The target was a DUF433 domain-containing protein from Planctomycetia: MPTKTETQYHHLEPRPGSNYRQLFLKGRRIRAAVVDEAIHGPDPFTPEEFASEYQVPLEAVREALEYVAQNRPLIEQERDHEAARLRARGLGGPTQG

The starting binder was a nanobody, numbered sequentially along its chain: QVQLQESGGGLVQAGGSLRLSCTVSGRGFFTGAVGWFRQAAGKGREFVAAMITSIGSTYHTDSVKGRFTISKDSAKNTMYLQMNSLKPEDTAVYYCAHRLGRSVSDDPDDYDNWGQGTQVTVSS

The two are predicted to dock like this:
Amino acid sequence: MPTKTETQYHHLEPRPGSNYRQLFLKGRRIRAAVVDEAIHGPDPFTPEEFASEYQVPLEAVREALEYVAQNRPLIEQERDHEAARLRARGLGGPTQG
Amino acid sequence: QVQLQESGGGLVQAGGSLRLSCTVSGRGFFTGAVGWFRQAAGKGREFVAAMITSIGSTYHTDSVKGRFTISKDSAKNTMYLQMNSLKPEDTAVYYCAHRLGRSVSDDPDDYDNWGQGTQVTVSS
């Protein structure tokens, strides 16, 4: 039974027809998870560096980070689905899934 | 903004070779994957090959496996596509494209930034 959250994201949007249910930066082909990975990964951007490099509002980066934190199960599920898709096509990395 | 520029296209006889280059601006080279796609006249863009640049993992579509090799020169922020044993069906505009993240994709809609393309024509 779905309950709509009262949180509204001004800088994120769904991307119908993509392989992902998570939200994207508005007007771009950048998933919220990818923003999170860029900032928390092994060669991290700061939020300000990301916003400048990709010409998005700093608030868009902040919304993506909040969205990922509040939707972790979906984010992980889609990461696993992506890995399985690549493996099924013979394009996979090391994950055996 | 991440910018990409292709070079190295041209006309070559069947059985010949070409090397395409893709130069990627700034941190973009190290922060995701660079892919090569091609578009023959009247067709959509088709995945050719890609690399996750930070770890060097490479991926090729079956029709070019063994003939095309993707490589990089990190000092020049440049990705290469070495195309050997070219066939007339390899004729297309070749594009390089960039996506953030630590995975490649064969779907052109997953790539946010694209070069302008370079024409490869293989005569019989």
């Amino acid at each position: 039974m779905p309950t709509k959250t009262e949180t509204q994201y001004h800088h994120l949007e769904p991307r119908p027809g993509s392989n992902y249910r998570q939200l994207f930066l508005k007007g771009r082909r950048i998933r919220a998870a990818v923003v999170d990975e860029a900032i928390h990964g092994p060669d991290p951007f700061t939020p300000e560096e990301f916003a400048s490099e990709y010409q998005v509002p700093l608030e868009a980066v902040r919304e993506a980070l909040e969205y990922v934190a509040q939707n972790r199960p979906l984010i992980e599920q889609e990461r696993d689905h992506e890995a399985a898709r690549l493996r099924a096509r013979g394009l996979g990395g090391p994950t055996q899934g | 903004q991440v910018q990409l520029q292709e070079s190295g296209g041209g006309l070559v006889q069947a059985g010949g070779s070409l090397r395409l280059s893709c130069t990627v601006s700034g941190r973009g080279f190290f922060t995701g994957a660079v892919g090569w796609f091609r578009q023959a006249a009247g067709k959509g863009r088709e995945f050719v090959a890609a690399m996750i640049t930070s770890i060097g993992s490479t991926y090729h579509t079956d029709s070019v496996k063994g003939r095309f090799t993707i490589s990089k020169d990190s000092a020049k922020n440049t990705m290469y596509l070495q195309m050997n044993s070219l066939k007339p069906e390899d004729t297309a505009v070749y594009y390089c494209a960039h996506r953030l993240g630590r995975s490649v994709s064969d779907d052109p809609d997953d790539y946010d930034n694209w070069g302008q393309g370079t024409q490869v024509t293989v005569s019989s």

All structures and changes in binding described here were computed, and none has been tested experimentally.

The first round made two CDR3 substitutions, D to E at positions 109 and 112, and predicted binding was much stronger. Both residues kept their salt bridges, 109 with target R29 and 112 with target R28. E109 added a backbone hydrogen bond to R29, while E112 gave up packing against target I30. The longer acids may have reached this basic loop more comfortably, though neither could be credited alone. This design became the template.

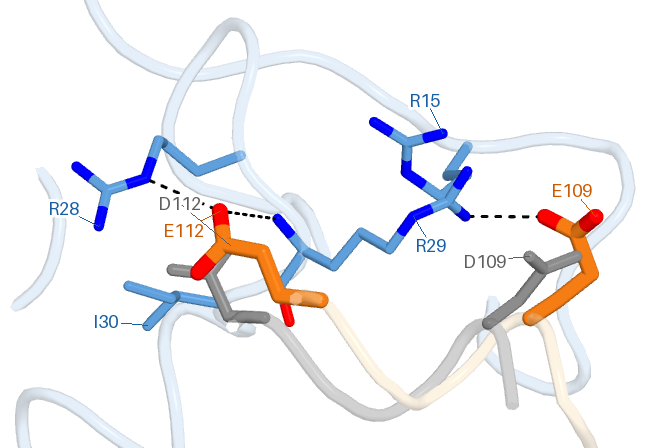
D to E at positions 109 and 112, with old side chains gray, new ones orange, and target R15, R28, R29 and I30 blue. Each close-up shows one of several predicted models, with close polar atoms joined by dashes; the text counts only contacts that most of the models share.

Next came D to N at position 110 and E to R at position 112, a variant expected to be a far weaker binder. It could not be placed reliably on the target. D110 had only grazed the surface, but E112 had paired with target R28, so an arginine there plausibly met repulsion.

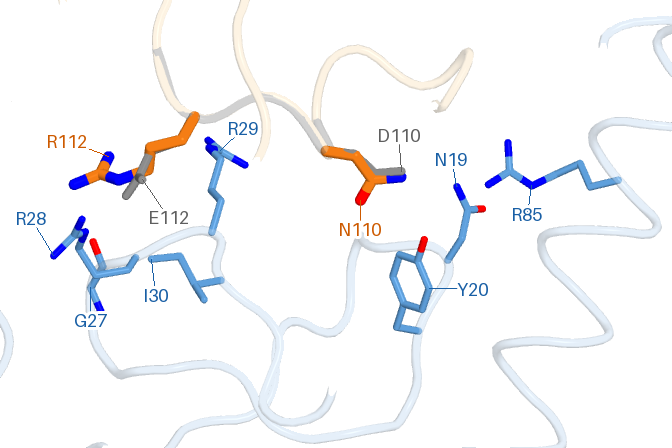
D to N at position 110 and E to R at position 112, laid onto the template's pose near target Y20, R28, R29 and R85.

With E to P at position 112 alone, predicted binding was far weaker, and no dependable pose emerged. Proline cannot replace the salt bridge to target R28, and its ring may also have distorted CDR3.

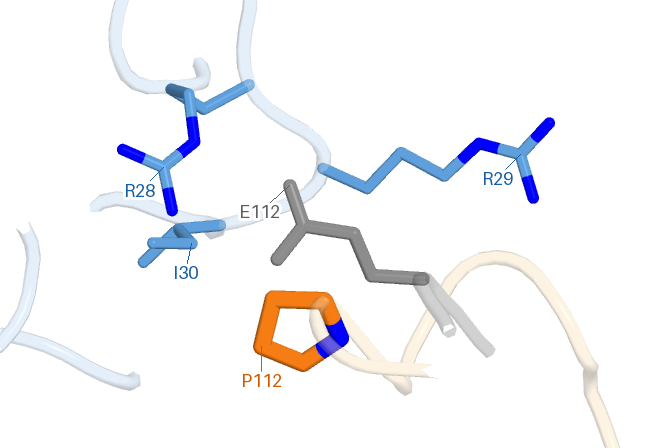
E to P at position 112, beside target R28, R29 and I30.

Round four changed Y to F at positions 59 and 111, giving much weaker predicted binding. In CDR2, Y59 had lain along target L91, G92 and G93, whereas F59 retained only G92. Position 111 brushed target R29 with either ring. The reduced packing suggested a role for the Y59 hydroxyl, but the two substitutions were not separated.

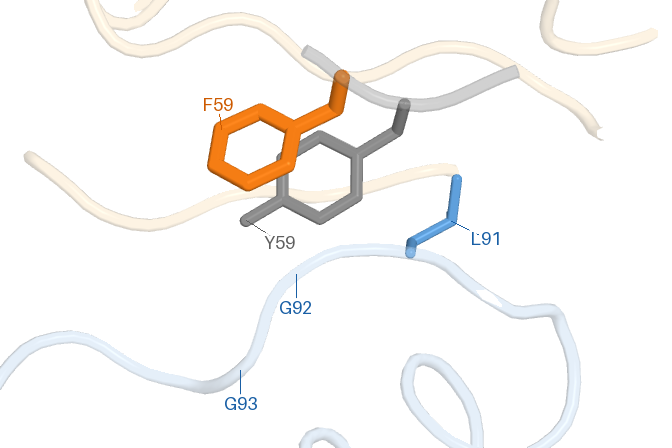
Y to F at position 59, with target L91, G92 and G93.

Combining D to G at position 107 with E to D at position 112 made predicted binding far weaker. The template's D107 had hydrogen-bonded to target N19, but the variant's placement was too uncertain to read contacts from. Glycine would remove that side chain and could loosen the loop, while the shorter acid undid part of round one.

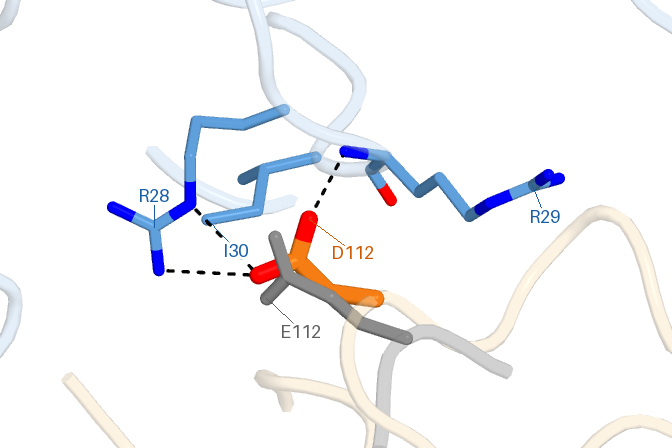
E to D at position 112, near target R28, R29 and I30.

A single CDR3 substitution, L to I at position 100, was expected to yield a much weaker binder. Both isomers sat against target I30, V34, F50 and Y54, so the contacts did not explain the difference. Perhaps branching nearer the backbone fitted this hydrophobic patch poorly.

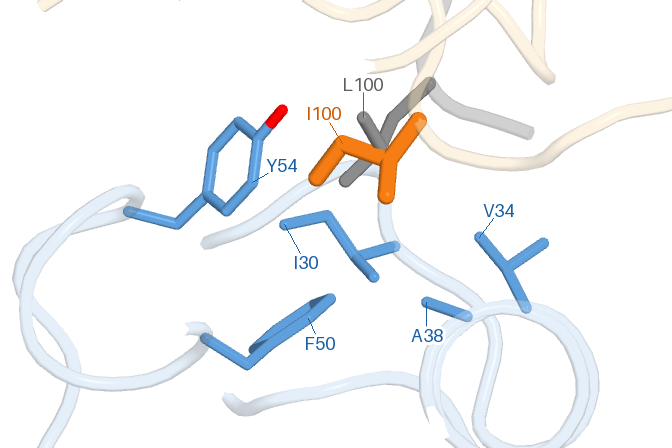
L to I at position 100, among target I30, V34, A38, F50 and Y54.

Round seven tried D to F at position 110, and predicted binding was far weaker, with no trustworthy model of the complex. The aspartate had made only glancing contact with target N19, Y20 and R85, but a bulky nonpolar ring may have been hard to accommodate in these largely polar surroundings.

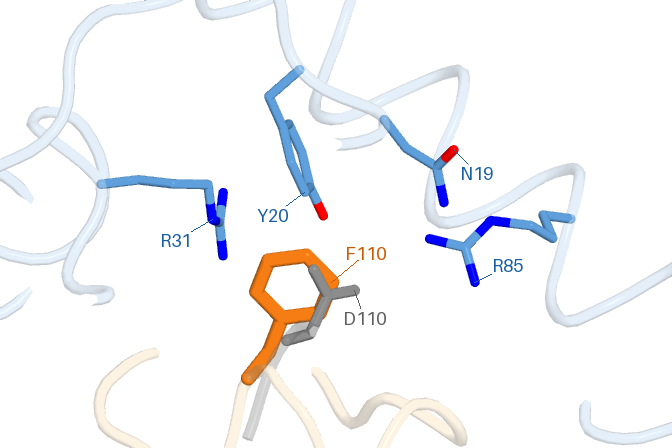
D to F at position 110, near target N19, Y20, R31 and R85.

The variant with S to E at position 105 was expected to be a much weaker binder. Serine had skimmed target R85 and L86; glutamate formed a salt bridge with R85 and a hydrogen bond to target Y20. However, it also approached the like charge of target E82, and salt bridges from binder R99 to E82 and binder D106 to R85 disappeared. The added acid seemed to disrupt an existing charge network.

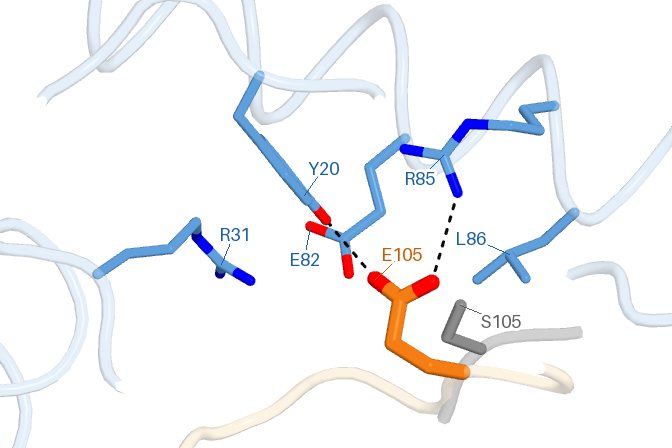
S to E at position 105, with target Y20, R31, E82, R85 and L86.

Round nine paired V to T at position 34 with G to Y at position 101, and predicted binding was stronger. Binder position 34, in CDR1, had no consistent target contact either way. In CDR3, G101 had scarcely reached target V34, whereas Y101 packed against V34, E37 and E82. Filling that space was a plausible benefit, although it was not tested alone.

The pose also shifted. Binder V2 met target Y54, and binder R27 gained a salt bridge to target D43 and a hydrogen bond to the P44 backbone. Binder L100 lost target I30 and F50, while binder E112 now rested on I30 and V34. Both substitutions entered the template.

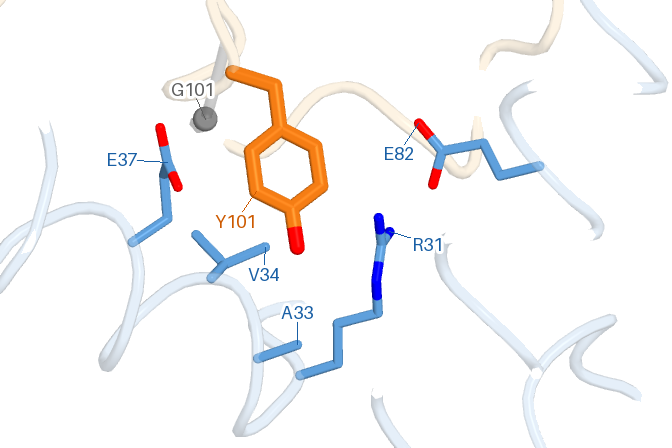
G to Y at position 101, with target V34, E37 and E82.

With Y to R at position 59 and E to W at position 112, predicted binding became far weaker. R59 kept the packing against target L91 and added hydrogen bonds to T95 and the G90 and G93 backbones. W112 retained target I30 and V34 and added R29. Meanwhile, binder E109 traded target S18 for salt bridges with R15 and R29, and binder V2 left target Y54. Given these gains, the contacts offered no clear explanation.

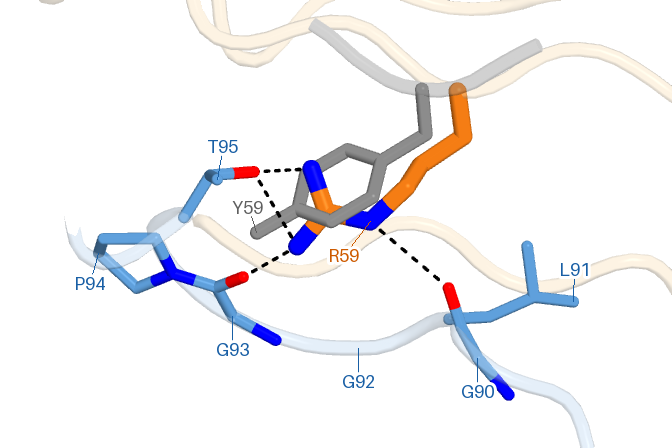
Y to R at position 59, along target G90 to T95.

Y to F at position 59, together with E to N at position 112, was expected to produce a far weaker binder. F59 still lay against target L91. N112 kept target I30 and hydrogen-bonded to the R29 backbone, but lost V34. Binder E109 again turned to target R15 and R29, leaving S18 and N19. That rearrangement, the missing charge or the missing hydroxyl could each have contributed.

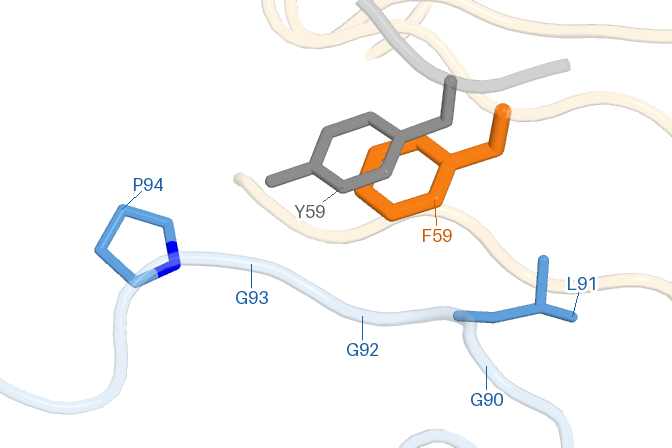
Y to F at position 59, beside target G90 to P94.

Round twelve introduced E to W at position 112 and N to Y at position 113; predicted binding was much weaker, and no convincing pose was found. E112 had leaned on target I30 and V34, with N113 just reaching target Y54. Adjacent large aromatics may have crowded this end of CDR3.

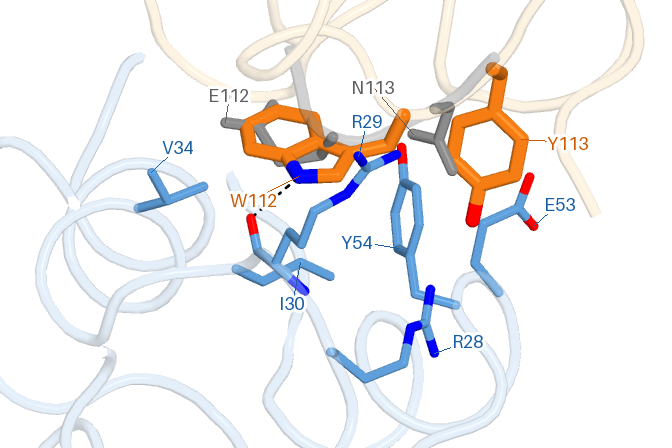
E to W at position 112 and N to Y at position 113, near target I30, V34 and Y54.

Changing Y to M at position 101 and E to I at position 112 left predicted binding far weaker. Methionine preserved packing with target V34 and E37 but missed E82, and isoleucine kept target I30 while exchanging V34 for Y54. Binder D106 also lost its salt bridge to target R85, and binder E109 parted from target S18. These nonpolar chains apparently could not jointly stand in for the ring and the acid.

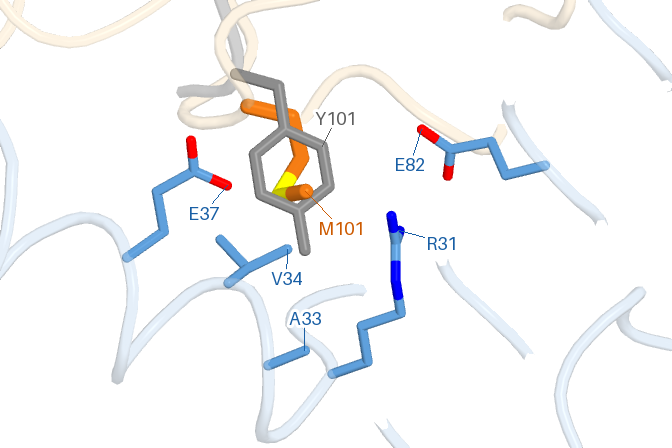
Y to M at position 101, with target V34, E37 and E82.

G to A at position 28, in CDR1, gave a design expected to be a stronger binder. Glycine had made no persistent contact, and alanine only brushed target Y54. Neighboring binder R27 gained packing against target E49, while binder Y101 lost target E82. With so little direct contact, the methyl group may have worked by steadying the loop. The template took up A28.

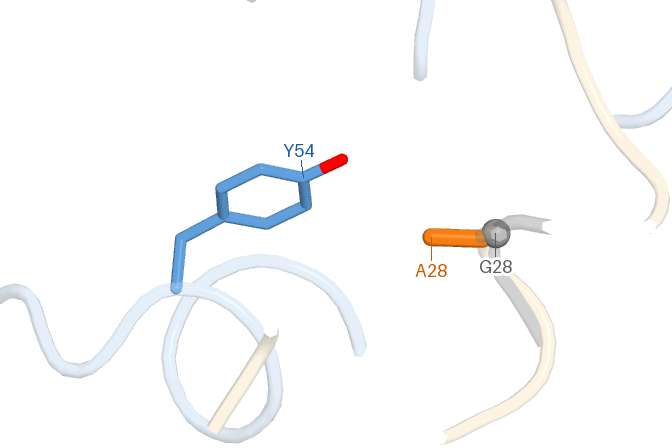
G to A at position 28, beside target Y54.

Round sixteen combined A to G at position 28 with E to L at position 109, and predicted binding was much weaker. E109 had hydrogen-bonded to target S18 and N19 and packed against S18 and Y20; leucine lost all this and merely grazed target R29. Binder R27 also lost its packing with target E49. Since glycine had already fared worse than alanine at 28, both substitutions probably carried a cost.

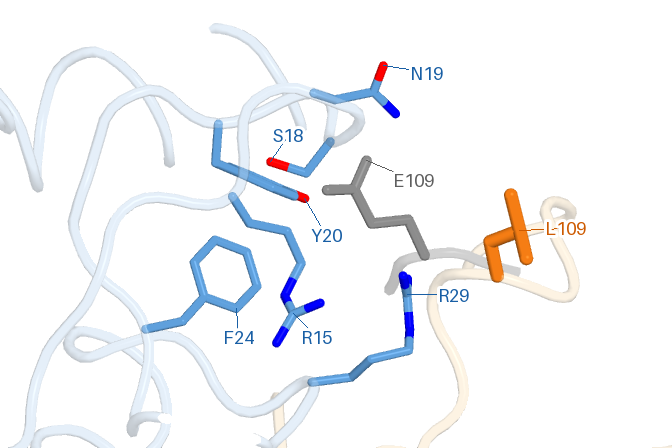
E to L at position 109, with target S18, N19, Y20 and R29.

The variant carrying H to L at position 98 and S to P at position 105 was expected to be a far weaker binder, and its position on the target remained unresolved. H98 had lightly touched target Y54, and S105 had packed against target L86. Either replacement might have altered the shape of CDR3, proline by restricting its backbone.

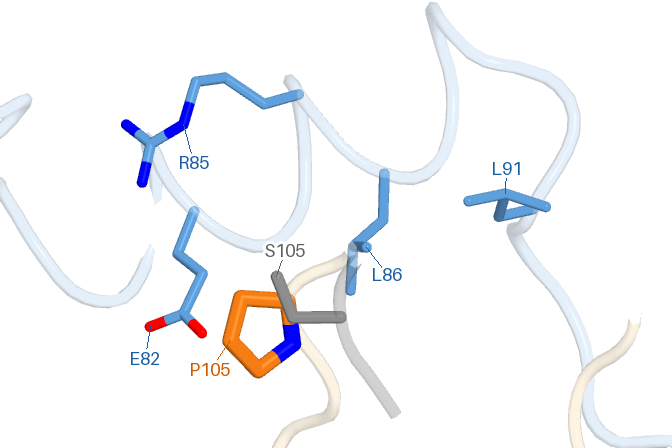
S to P at position 105, near target E82, R85, L86 and L91.

The best design was therefore the template from round fourteen, carrying A28, T34, Y101, E109 and E112, and it was expected to be a much stronger binder than the starting nanobody.

Its sequence was: QVQLQESGGGLVQAGGSLRLSCTVSGRAFFTGATGWFRQAAGKGREFVAAMITSIGSTYHTDSVKGRFTISKDSAKNTMYLQMNSLKPEDTAVYYCAHRLYRSVSDDPEDYENWGQGTQVTVSS

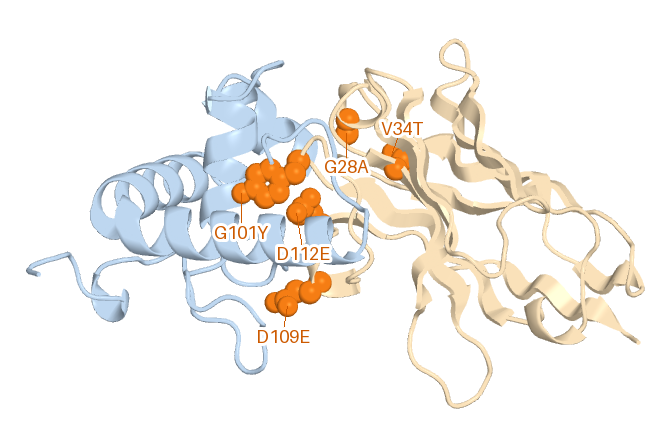
The final complex, with the target pale blue, the binder pale orange, and side chains changed from the start as orange spheres.

The predictions favored an interface carried mainly by CDR3, with a hydrophobic center and acids facing polar and basic surfaces. At the center, leucine at 100 covered target V34, A38, F45 and Y54, and tyrosine at 101 met target V34, E37 and R79. Around them, binder R99 paired with target E82, D106 with target R89, and D110 with target R31 and R85, while binder D107 and E109 hydrogen-bonded to the target loop around N19. Glutamate was preferred at 109 and 112, although mostly tested in combination. Outside CDR3, the models favored keeping binder R27 against target D43 and E49, alanine at 28, and tyrosine at 59 against target L91.

The predictions argued against isoleucine at 100, glutamate at 105, phenylalanine at 110 and proline at 112, each tested alone. Every variant that replaced E112 or Y59 was expected to bind more weakly, even when it gained hydrogen bonds or salt bridges.